Maturing a nanobody against a phage terminase, one candidate at a time

The target was a phage terminase from Klebsiella, possibly a single domain of the full protein. Terminases help package viral DNA into capsids. The binder was a nanobody, a single antibody domain that reaches its target mostly through three loops, CDR1, CDR2 and CDR3. Residues are numbered sequentially along each chain shown.

Structures and binding verdicts alike were computed; nothing here was measured in a laboratory.

Target sequence: MLTPAQRHFQKVMAERRGISDERDAETRTAHEQILFRLHMHKSSLSQIQSRQAKAAVKASILPEFQGWIDGTIEGDSGRADPVITTLMVWAVDCSDYALALRIGRYVVKHGLRHAG

Starting nanobody sequence: QVQLQESGGGLVQAGGSLRLSCAASERTSSIEYMGWFRQGPGKEREFAAAISASTGSTYYADSVKGRFTISRDNDKNTVYLQMNSLKPDDTAVYYCAAIAKRPGSEDDPLDTEFYWGQGTQVTVSS

Predicted complex (target, then binder):
């Protein structure tokens, strides 16, 4: 479970990334940290064969990214972000349809797509 | 595609130090992260340390922070893990890992593969 400070940091960085230059070192580093965390979870999930077991693990992971989700949606920039589209897919996979719809509305609003 | 060669494992007394090396077969242009995982007796493989090829940012598991340092040699496509203040609990097979982008996947930075080395044994005696 994220601490309030960790959630706040994610939120601020996600909001700033939406309006920042790609060369902004702080937001680039923060986005890289979130991507790395997703890579780690993706590697762990690949070791699980059961779809039901994967769904349970995805449900336990999603709260870790709550600040990033909040900041991205509230910042409402529409900047392409493979993190947010991956989290939408994982929310569907674990049947968290309230979260999936919240992210999905943002994705549809901005015409975003998941490449794979 | 990426082949990884570890070296530097061995037997060391508690409190001692070891330096692991991992050389990658390809230039780092397709590699996004290199790092180390470890698997202790009866345990699952767990993350230890990683370094970003693009930014040089470093990442550590809480269990090794302050004792292990990851670094890379830009000219030799090699990463090192300096392990200080070793404890018996650090006994494990240490695997070099690389996260590299799949060819033709320009649209999705999460469309990557993990590549693994063969592993090198580190044993810390008391």
């Amino acid at each position: 479970m994220l601490t309030p400070a960790q959630r706040h940091f994610q939120k601020v960085m996600a909001e700033r990334r939406g309006i920042s230059d790609e060369r902004d070192a702080e937001t680039r580093t923060a986005h890289e940290q979130i991507l790395f965390r997703l890579h780690m979870h993706k590697s762990s999930l690949s070791q699980i064969q059961s779809r039901q077991a994967k769904a349970a693990v995805k449900a336990s992971i999603l709260p870790e990214f709550q600040g990033w989700i909040d900041g991205t949606i509230e910042g409402d920039s529409g900047r392409a972000d493979p993190v947010i589209t991956t989290l939408m897919v994982w929310a569907v996979d674990c049947s968290d349809y309230a979260l999936a719809l919240r992210i999905g509305r943002y994705v549809v609003k901005h015409g975003l797509r998941h490449a794979g | 595609q990426v082949q990884l060669q570890e070296s530097g494992g061995g037997l060391v007394q508690a409190g001692g130090s070891l330096r692991l090396s991992c050389a990658a077969s390809e230039r780092t242009s397709s590699i996004e992260y290199m790092g180390w995982f470890r698997q202790g007796p009866g345990k699952e493989r767990e993350f230890a340390a990683a370094i970003s090829a693009s930014t040089g940012s470093t990442y550590y598991a809480d269990s090794v922070k302050g004792r292990f340092t990851i670094s890379r040699d830009n000219d030799k496509n090699t990463v090192y893990l300096q392990m200080n203040s070793l404890k018996p609990d650090d006994t494990a097979v240490y695997y070099c890992a690389a996260i590299a982008k799949r060819p033709g996947s320009e649209d999705d930075p999460l469309d990557t593969e993990f590549y693994w080395g063969q592993g090198t044994q580190v044993t810390v005696s008391s």

In the starting model, the nanobody sat on a mostly helical surface of the target. Tyr33 in CDR1 packed against target residues Glu32, Phe36 and His39, and its side chain hydrogen-bonded to the backbone of Glu32. From CDR2, Ser52 and Thr55 hydrogen-bonded to target Glu32, Ala50 met target Phe36, and Tyr59 lay against target Gln33 and Phe36. In CDR3, Leu110 nestled among target Leu35, Leu38, His39 and Thr86, while Ile99, Thr112 and Phe114 all met target His39. Framework residues Phe37 and Phe47 added contacts with target Met40.

Each candidate below was built on the best-ranked sequence up to that point, called the parent sequence. A useful exercise is to guess each verdict from the mutations alone.

The first candidate carried S54K and S57N, both in CDR2. The pair against the target: favorable, by prediction, and by a plain margin, so both mutations entered the parent sequence. Ser54 had only grazed target Arg28 and Glu32, and Lys54 made no steady contact. Ser57 had brushed target Thr29 and Glu32, whereas Asn57 hydrogen-bonded to both. Asparagine's polar amide probably suited that polar spot, though the two mutations were not tested apart.

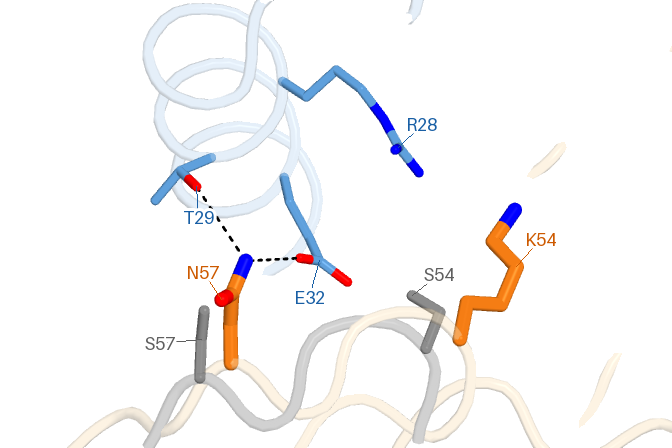
S54K and S57N beside target residues Arg28, Thr29 and Glu32, with old side chains gray, new ones orange and the target blue. The close-ups each come from a single predicted structure, whose polar contacts are dashed; only those that persist from model to model count as bonds in the text.

Next came Y33F in CDR1 with L110M in CDR3. Judged against the parent sequence, the pair conferred plainly improved predicted binding and was carried forward. Phe33 kept the packing against target Glu32, Phe36 and His39 but gave up tyrosine's hydrogen bond to the Glu32 backbone. Met110 touched target His39 and Pro82, a shorter list than Leu110 had. Contacts from the binder's Asp108 and Thr112 also dropped out, so the contacts do not explain the gain.

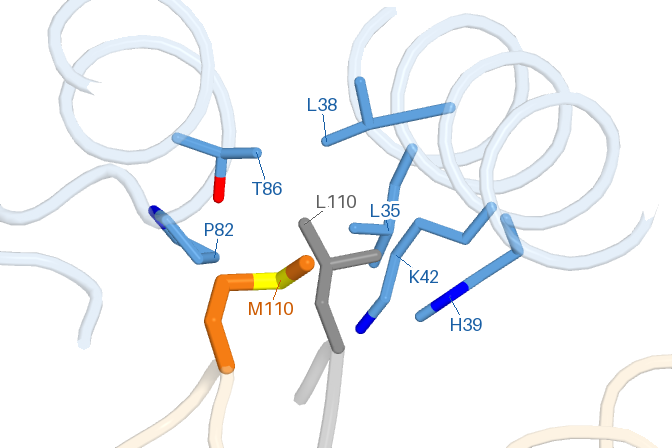
L110M beside target residues Leu35, Leu38, His39, Lys42, Pro82 and Thr86.

The third candidate changed a single CDR3 residue, I99S. The verdict on I99S was strongly reduced predicted binding, and the parent sequence stayed as it was. Ile99 had packed against target His39; with serine there, the model no longer settled on a reliable binding arrangement. Serine is smaller and more polar, so it probably could not replace isoleucine's nonpolar contact. Because the mutation stood alone, the predicted loss belongs to it.

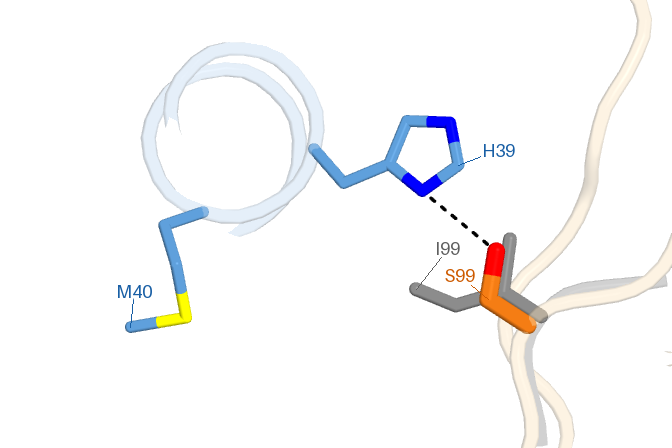
I99S beside target residues His39 and Met40.

P109I and T112H, both in CDR3, were then tried together. The binder bearing them was predicted to engage the target far less tightly than the parent sequence did, and neither was kept. Pro109 had packed against target Pro82, and Thr112 had by this stage hydrogen-bonded to target Lys42. No dependable placement emerged for the replacements. Histidine is bulkier than threonine and may have fitted poorly beside Lys42, but the pair leaves the blame undivided.

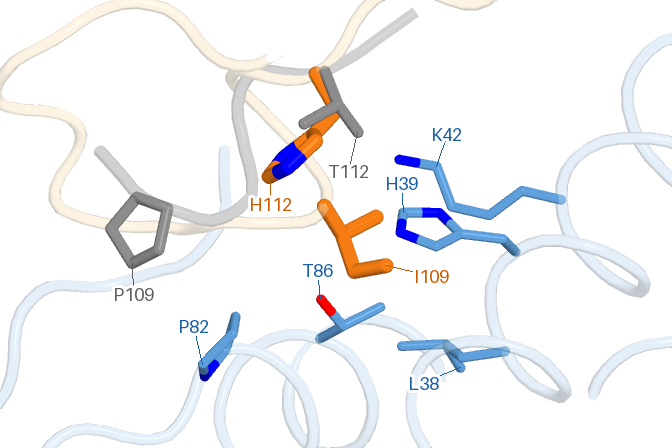
P109I and T112H, laid onto the earlier design's pose, beside target residues Leu38, His39, Lys42, Pro82 and Thr86.

The following candidate placed two lysines in CDR2, T55K and Y59K. As a result of the pair, predicted affinity decreased sharply, and the parent sequence was retained. Thr55 had hydrogen-bonded to and packed against target Glu32. Tyr59 had done the same while also covering target Phe36. Lysine's positive charge might seem welcome near Glu32, but it has no aromatic ring to offer Phe36, a likely part of the problem. The model gave no trustworthy pose, and the two effects cannot be separated.

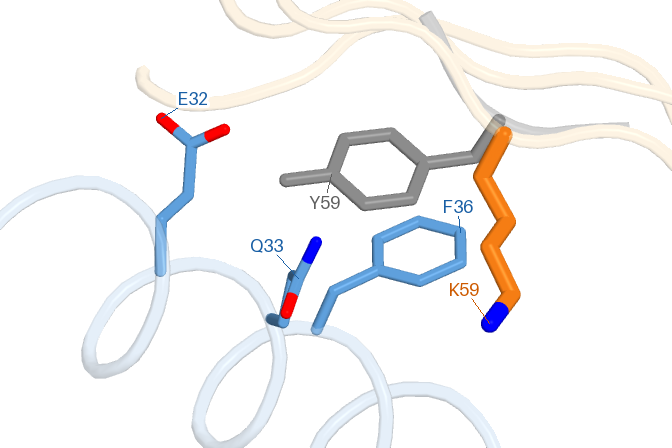
Y59K, laid onto the earlier design's pose, beside target residues Glu32, Gln33 and Phe36.

F33R in CDR1 was paired with D107Q in CDR3. F33R and D107Q against the target: strongly unfavorable, by prediction, so both were dropped. Phe33 had packed against target Glu32, Phe36 and His39, while Asp107 had only skimmed target Arg113. Arginine could in principle attract Glu32, but its charge probably suited the contact with Phe36 badly. The binding arrangement became unreliable in the model, and the share owed to D107Q is unknown.

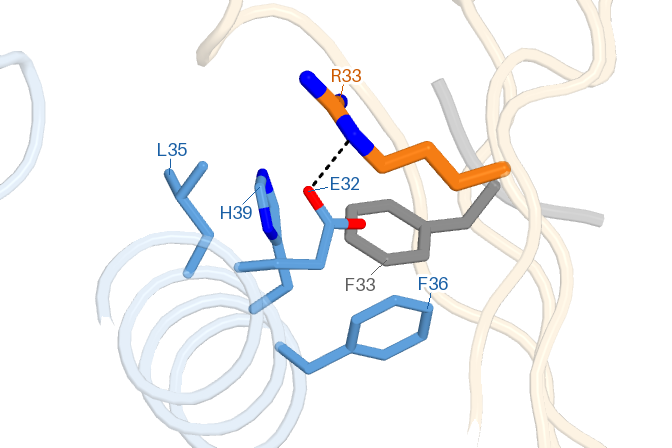
F33R beside target residues Glu32, Leu35, Phe36 and His39.

Another pair joined Y59I in CDR2 to P109L in CDR3. Judged against the parent sequence, it conferred greatly diminished predicted binding, and the parent did not change. Tyr59 had combined a hydrogen bond to target Glu32 with packing against Glu32 and Phe36; Pro109 had rested on target Pro82. Isoleucine is nonpolar but has neither a hydroxyl nor an aromatic ring, which may be why it was no substitute for tyrosine. With no settled pose and two mutations, that remains tentative.

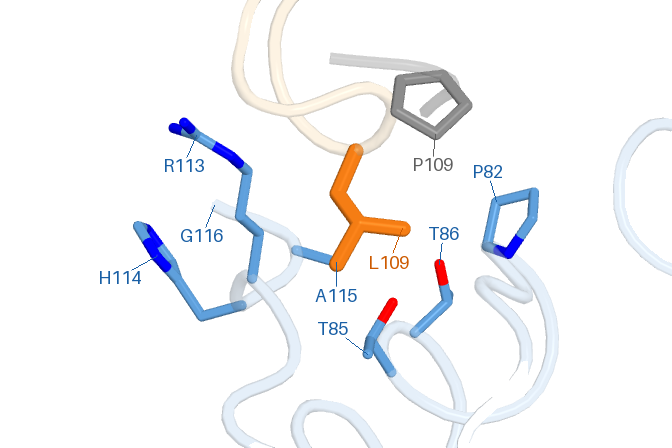
P109L, laid onto the earlier design's pose, beside target residues Pro82, Thr85, Thr86, Arg113, His114, Ala115 and Gly116.

Y59K was tested again, this time with T112Q in CDR3. The verdict on the pair was strongly reduced predicted binding, and it was set aside. At stake were Tyr59's contacts with target Glu32 and Phe36, and Thr112's hydrogen bond to target Lys42. Glutamine can form hydrogen bonds too, but it is longer than threonine and may not have fitted the same space. Once more the model offered no firm pose, and neither mutation can be blamed alone.

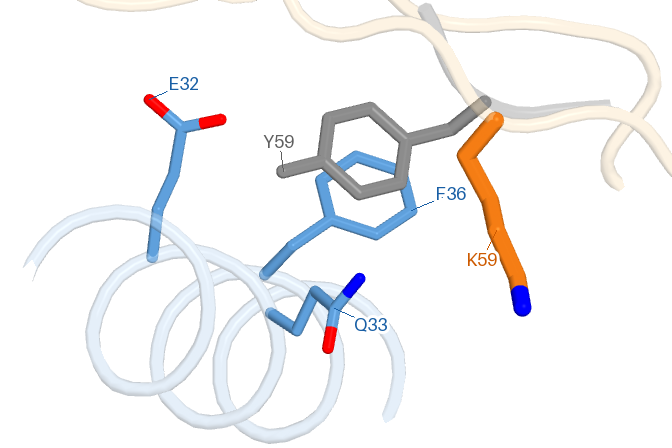
Y59K, laid onto the earlier design's pose, beside target residues Glu32, Gln33 and Phe36.

S52P was a lone mutation in CDR2. The binder bearing it was predicted to engage the target far less tightly than the parent sequence did, so serine stayed. Ser52 had hydrogen-bonded to target Glu32. Proline's side chain has no hydroxyl and cannot make that bond, which probably contributed to the loss. The modelled complex was no longer dependable, and here no second mutation shared the responsibility.

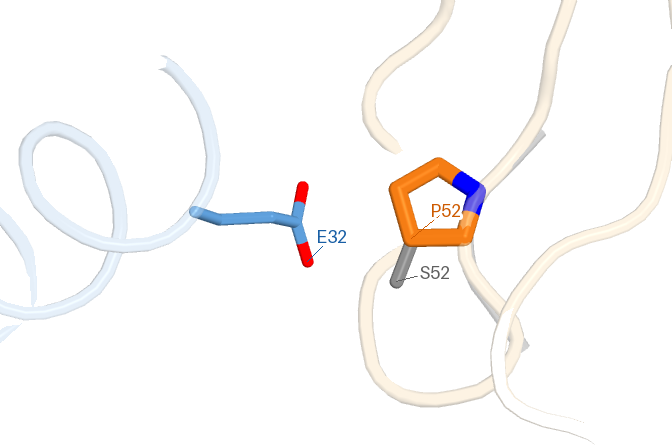
S52P, laid onto the earlier design's pose, beside target residue Glu32.

A50F also stood alone, in CDR2. As a result of A50F, predicted affinity increased by a large margin, and Phe50 joined the parent sequence. Ala50 had already met target Phe36, and Phe50 met the same residue. The larger aromatic side chain probably gave Phe36 more nonpolar surface to pack against. Elsewhere, the binder's Phe33 gained contact with target Leu35, and Met110 with target Thr86.

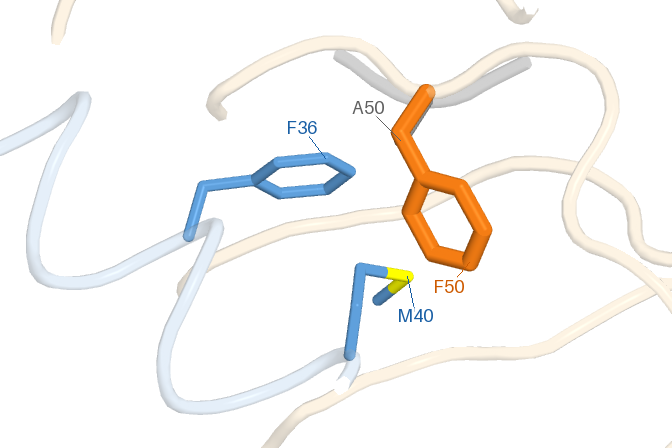
A50F beside target residues Phe36 and Met40.

F50W and K54R, both in CDR2, followed. The two against the target: strongly unfavorable, by prediction, and the parent sequence stood. Trp50 actually touched more than Phe50 had, reaching target Glu32, Gln33 and Phe36, while Arg54 made no steady contact. However, the binder's Tyr59 lost its hydrogen bond to target Glu32 and its packing against Phe36, and Phe37 lost target Ser43. Tryptophan's extra bulk may have disturbed these neighbors, though K54R was present too.

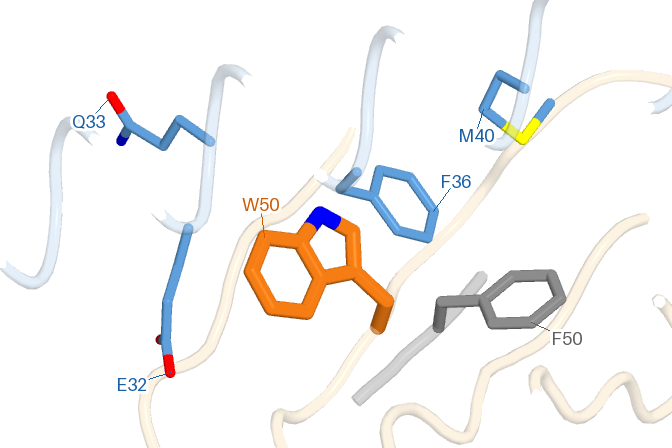
F50W beside target residues Glu32, Gln33, Phe36 and Met40.

The next candidate combined S52E in CDR2 with F114G in CDR3. Judged against the parent sequence, the pair conferred greatly diminished predicted binding and was not adopted. Ser52 had hydrogen-bonded to target Glu32, and Phe114 had packed against target His39, Met40 and Ser43. A glutamate facing Glu32 probably brought two negative charges together, while glycine has no side chain to replace the phenylalanine. The model could not place the complex firmly, and the two losses remain entangled.

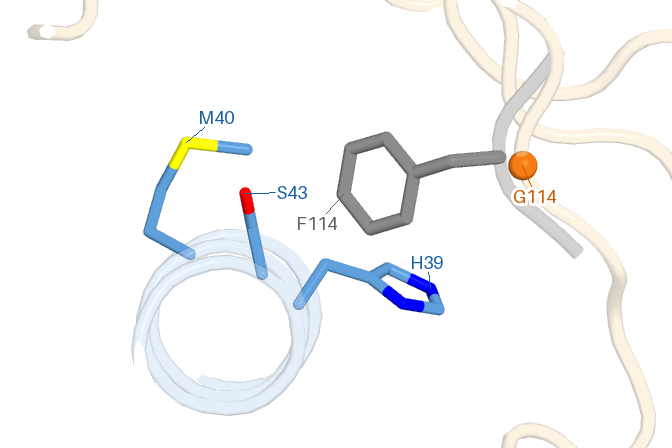
F114G, laid onto the earlier design's pose, beside target residues His39, Met40 and Ser43.

K54A in CDR2 was tried with I99L in CDR3. The verdict on the pair was reduced predicted binding, a plain loss rather than a large one, and the parent sequence was kept. At the mutated positions little changed: Ala54 still just grazed target Arg28, and Leu99 still packed against target His39. The losses lay elsewhere, where Phe33 let go of target Leu35, Met110 of Thr86 and Phe114 of His39. Leucine's different shape may have shifted the neighbors, but K54A cannot be ruled out.

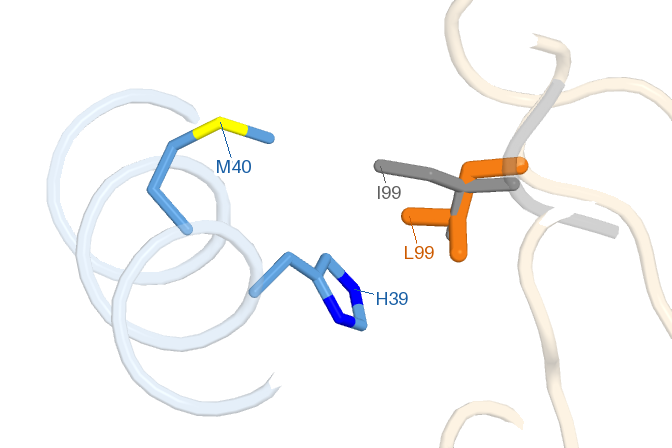
I99L beside target residues His39 and Met40.

F50E and S52N formed another CDR2 pair. The binder bearing them was predicted to engage the target far less tightly than the parent sequence did, and both were discarded. Phe50 had packed against target Phe36, and Ser52 had hydrogen-bonded to target Glu32. Glutamate's charge was probably a poor match for the aromatic Phe36. No reliable pose was found, so what Asn52 did is unclear.

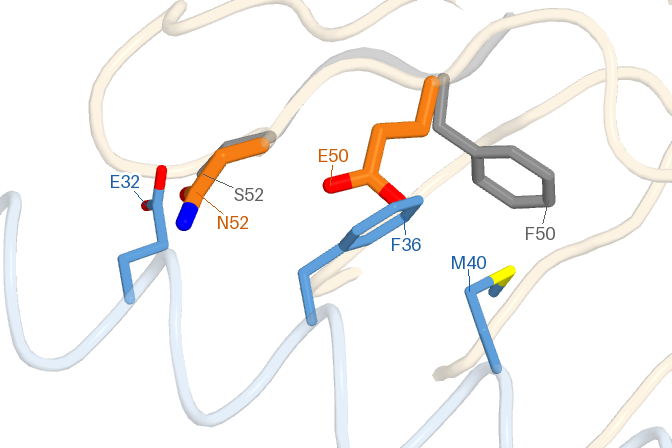
F50E and S52N, laid onto the earlier design's pose, beside target residues Glu32, Phe36 and Met40.

D108N was a single mutation in CDR3. As a result of D108N, predicted affinity held about level, and the parent sequence was left unchanged. Asp108 had only skimmed target Ala115, and Asn108 only skimmed target Arg113. The binder's Met110 lost its contact with target Thr86. With so little contact before or after, the side chain's charge probably mattered little here.

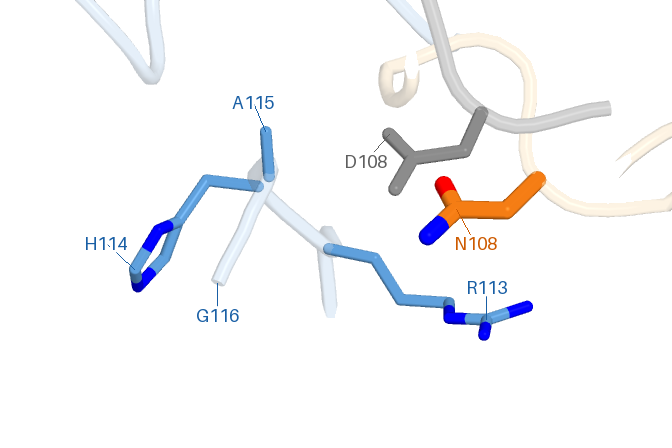
D108N beside target residues Arg113, His114, Ala115 and Gly116.

The last candidate paired E32L in CDR1 with T55L in CDR2. The pair against the target: favorable, by prediction, by a plain margin, and both mutations were carried forward. The binder's own Glu32 had just grazed target Leu35 and His39, and Leu32 made no steady contact. Leu55 gave up threonine's hydrogen bond to target Glu32 but packed against both Arg28 and Glu32. Its larger nonpolar side chain may have helped. Pro109 also gained target Leu35, while Phe33 lost target His39. The credit cannot be divided.

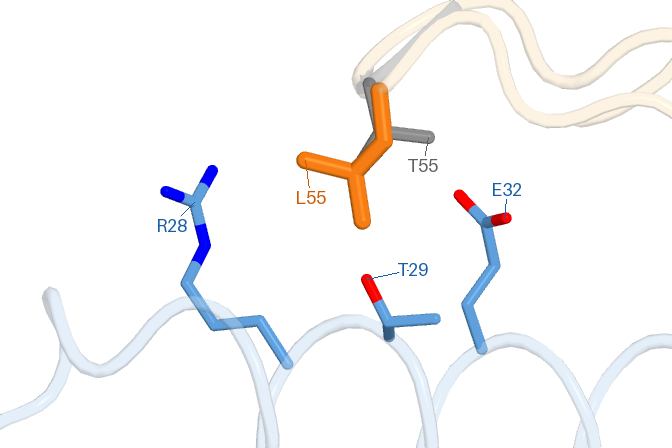
T55L beside target residues Arg28, Thr29 and Glu32.

That last parent sequence was the overall best, predicted to bind far better than the starting design. It carried E32L, Y33F, A50F, S54K, T55L, S57N and L110M.

Final nanobody sequence: QVQLQESGGGLVQAGGSLRLSCAASERTSSILFMGWFRQGPGKEREFAAFISAKLGNTYYADSVKGRFTISRDNDKNTVYLQMNSLKPDDTAVYYCAAIAKRPGSEDDPMDTEFYWGQGTQVTVSS

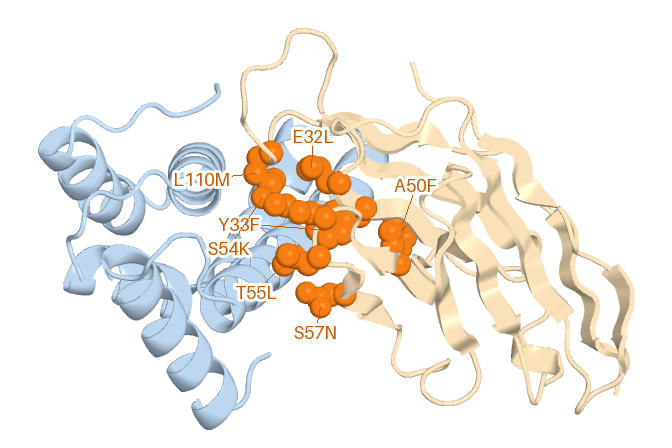
The whole final complex, with the target pale blue, the binder pale orange and the side chains that differ from the start shown as orange spheres.

What the predictions favored was a binder that covered target Phe36 with aromatic side chains while meeting target Glu32 with small polar ones. Position 50 carried the clearest lesson: phenylalanine far surpassed alanine, while tryptophan and glutamate each fared much worse in pairs. Position 33 appeared to want an aromatic, nonpolar residue. Tyr59 appeared best left alone, since lysine and isoleucine both failed there, always with a partner mutation. Ser52 seemed to need its small hydroxyl side chain; proline failed alone, and glutamate and asparagine failed in pairs.

Around target His39, the predictions favored isoleucine at 99, with serine clearly harmful and leucine doubtful. They also favored keeping Phe114, Thr112 and Pro109, though those positions were tested only in pairs. Met110 reached target Leu35, Leu38, His39, Pro82 and Thr86 in the final model, but its benefit was never separated from Y33F. Asn57 and Leu55 likewise arrived in favorable pairs. Position 108 tolerated a change.

The main things to avoid were charge against Phe36, negative charge facing Glu32, and loss of nonpolar contact at His39. Two like-charge pairings remained in the final model, binder Lys54 near target Arg28 and binder Arg102 near target Lys42, and their cost was not settled.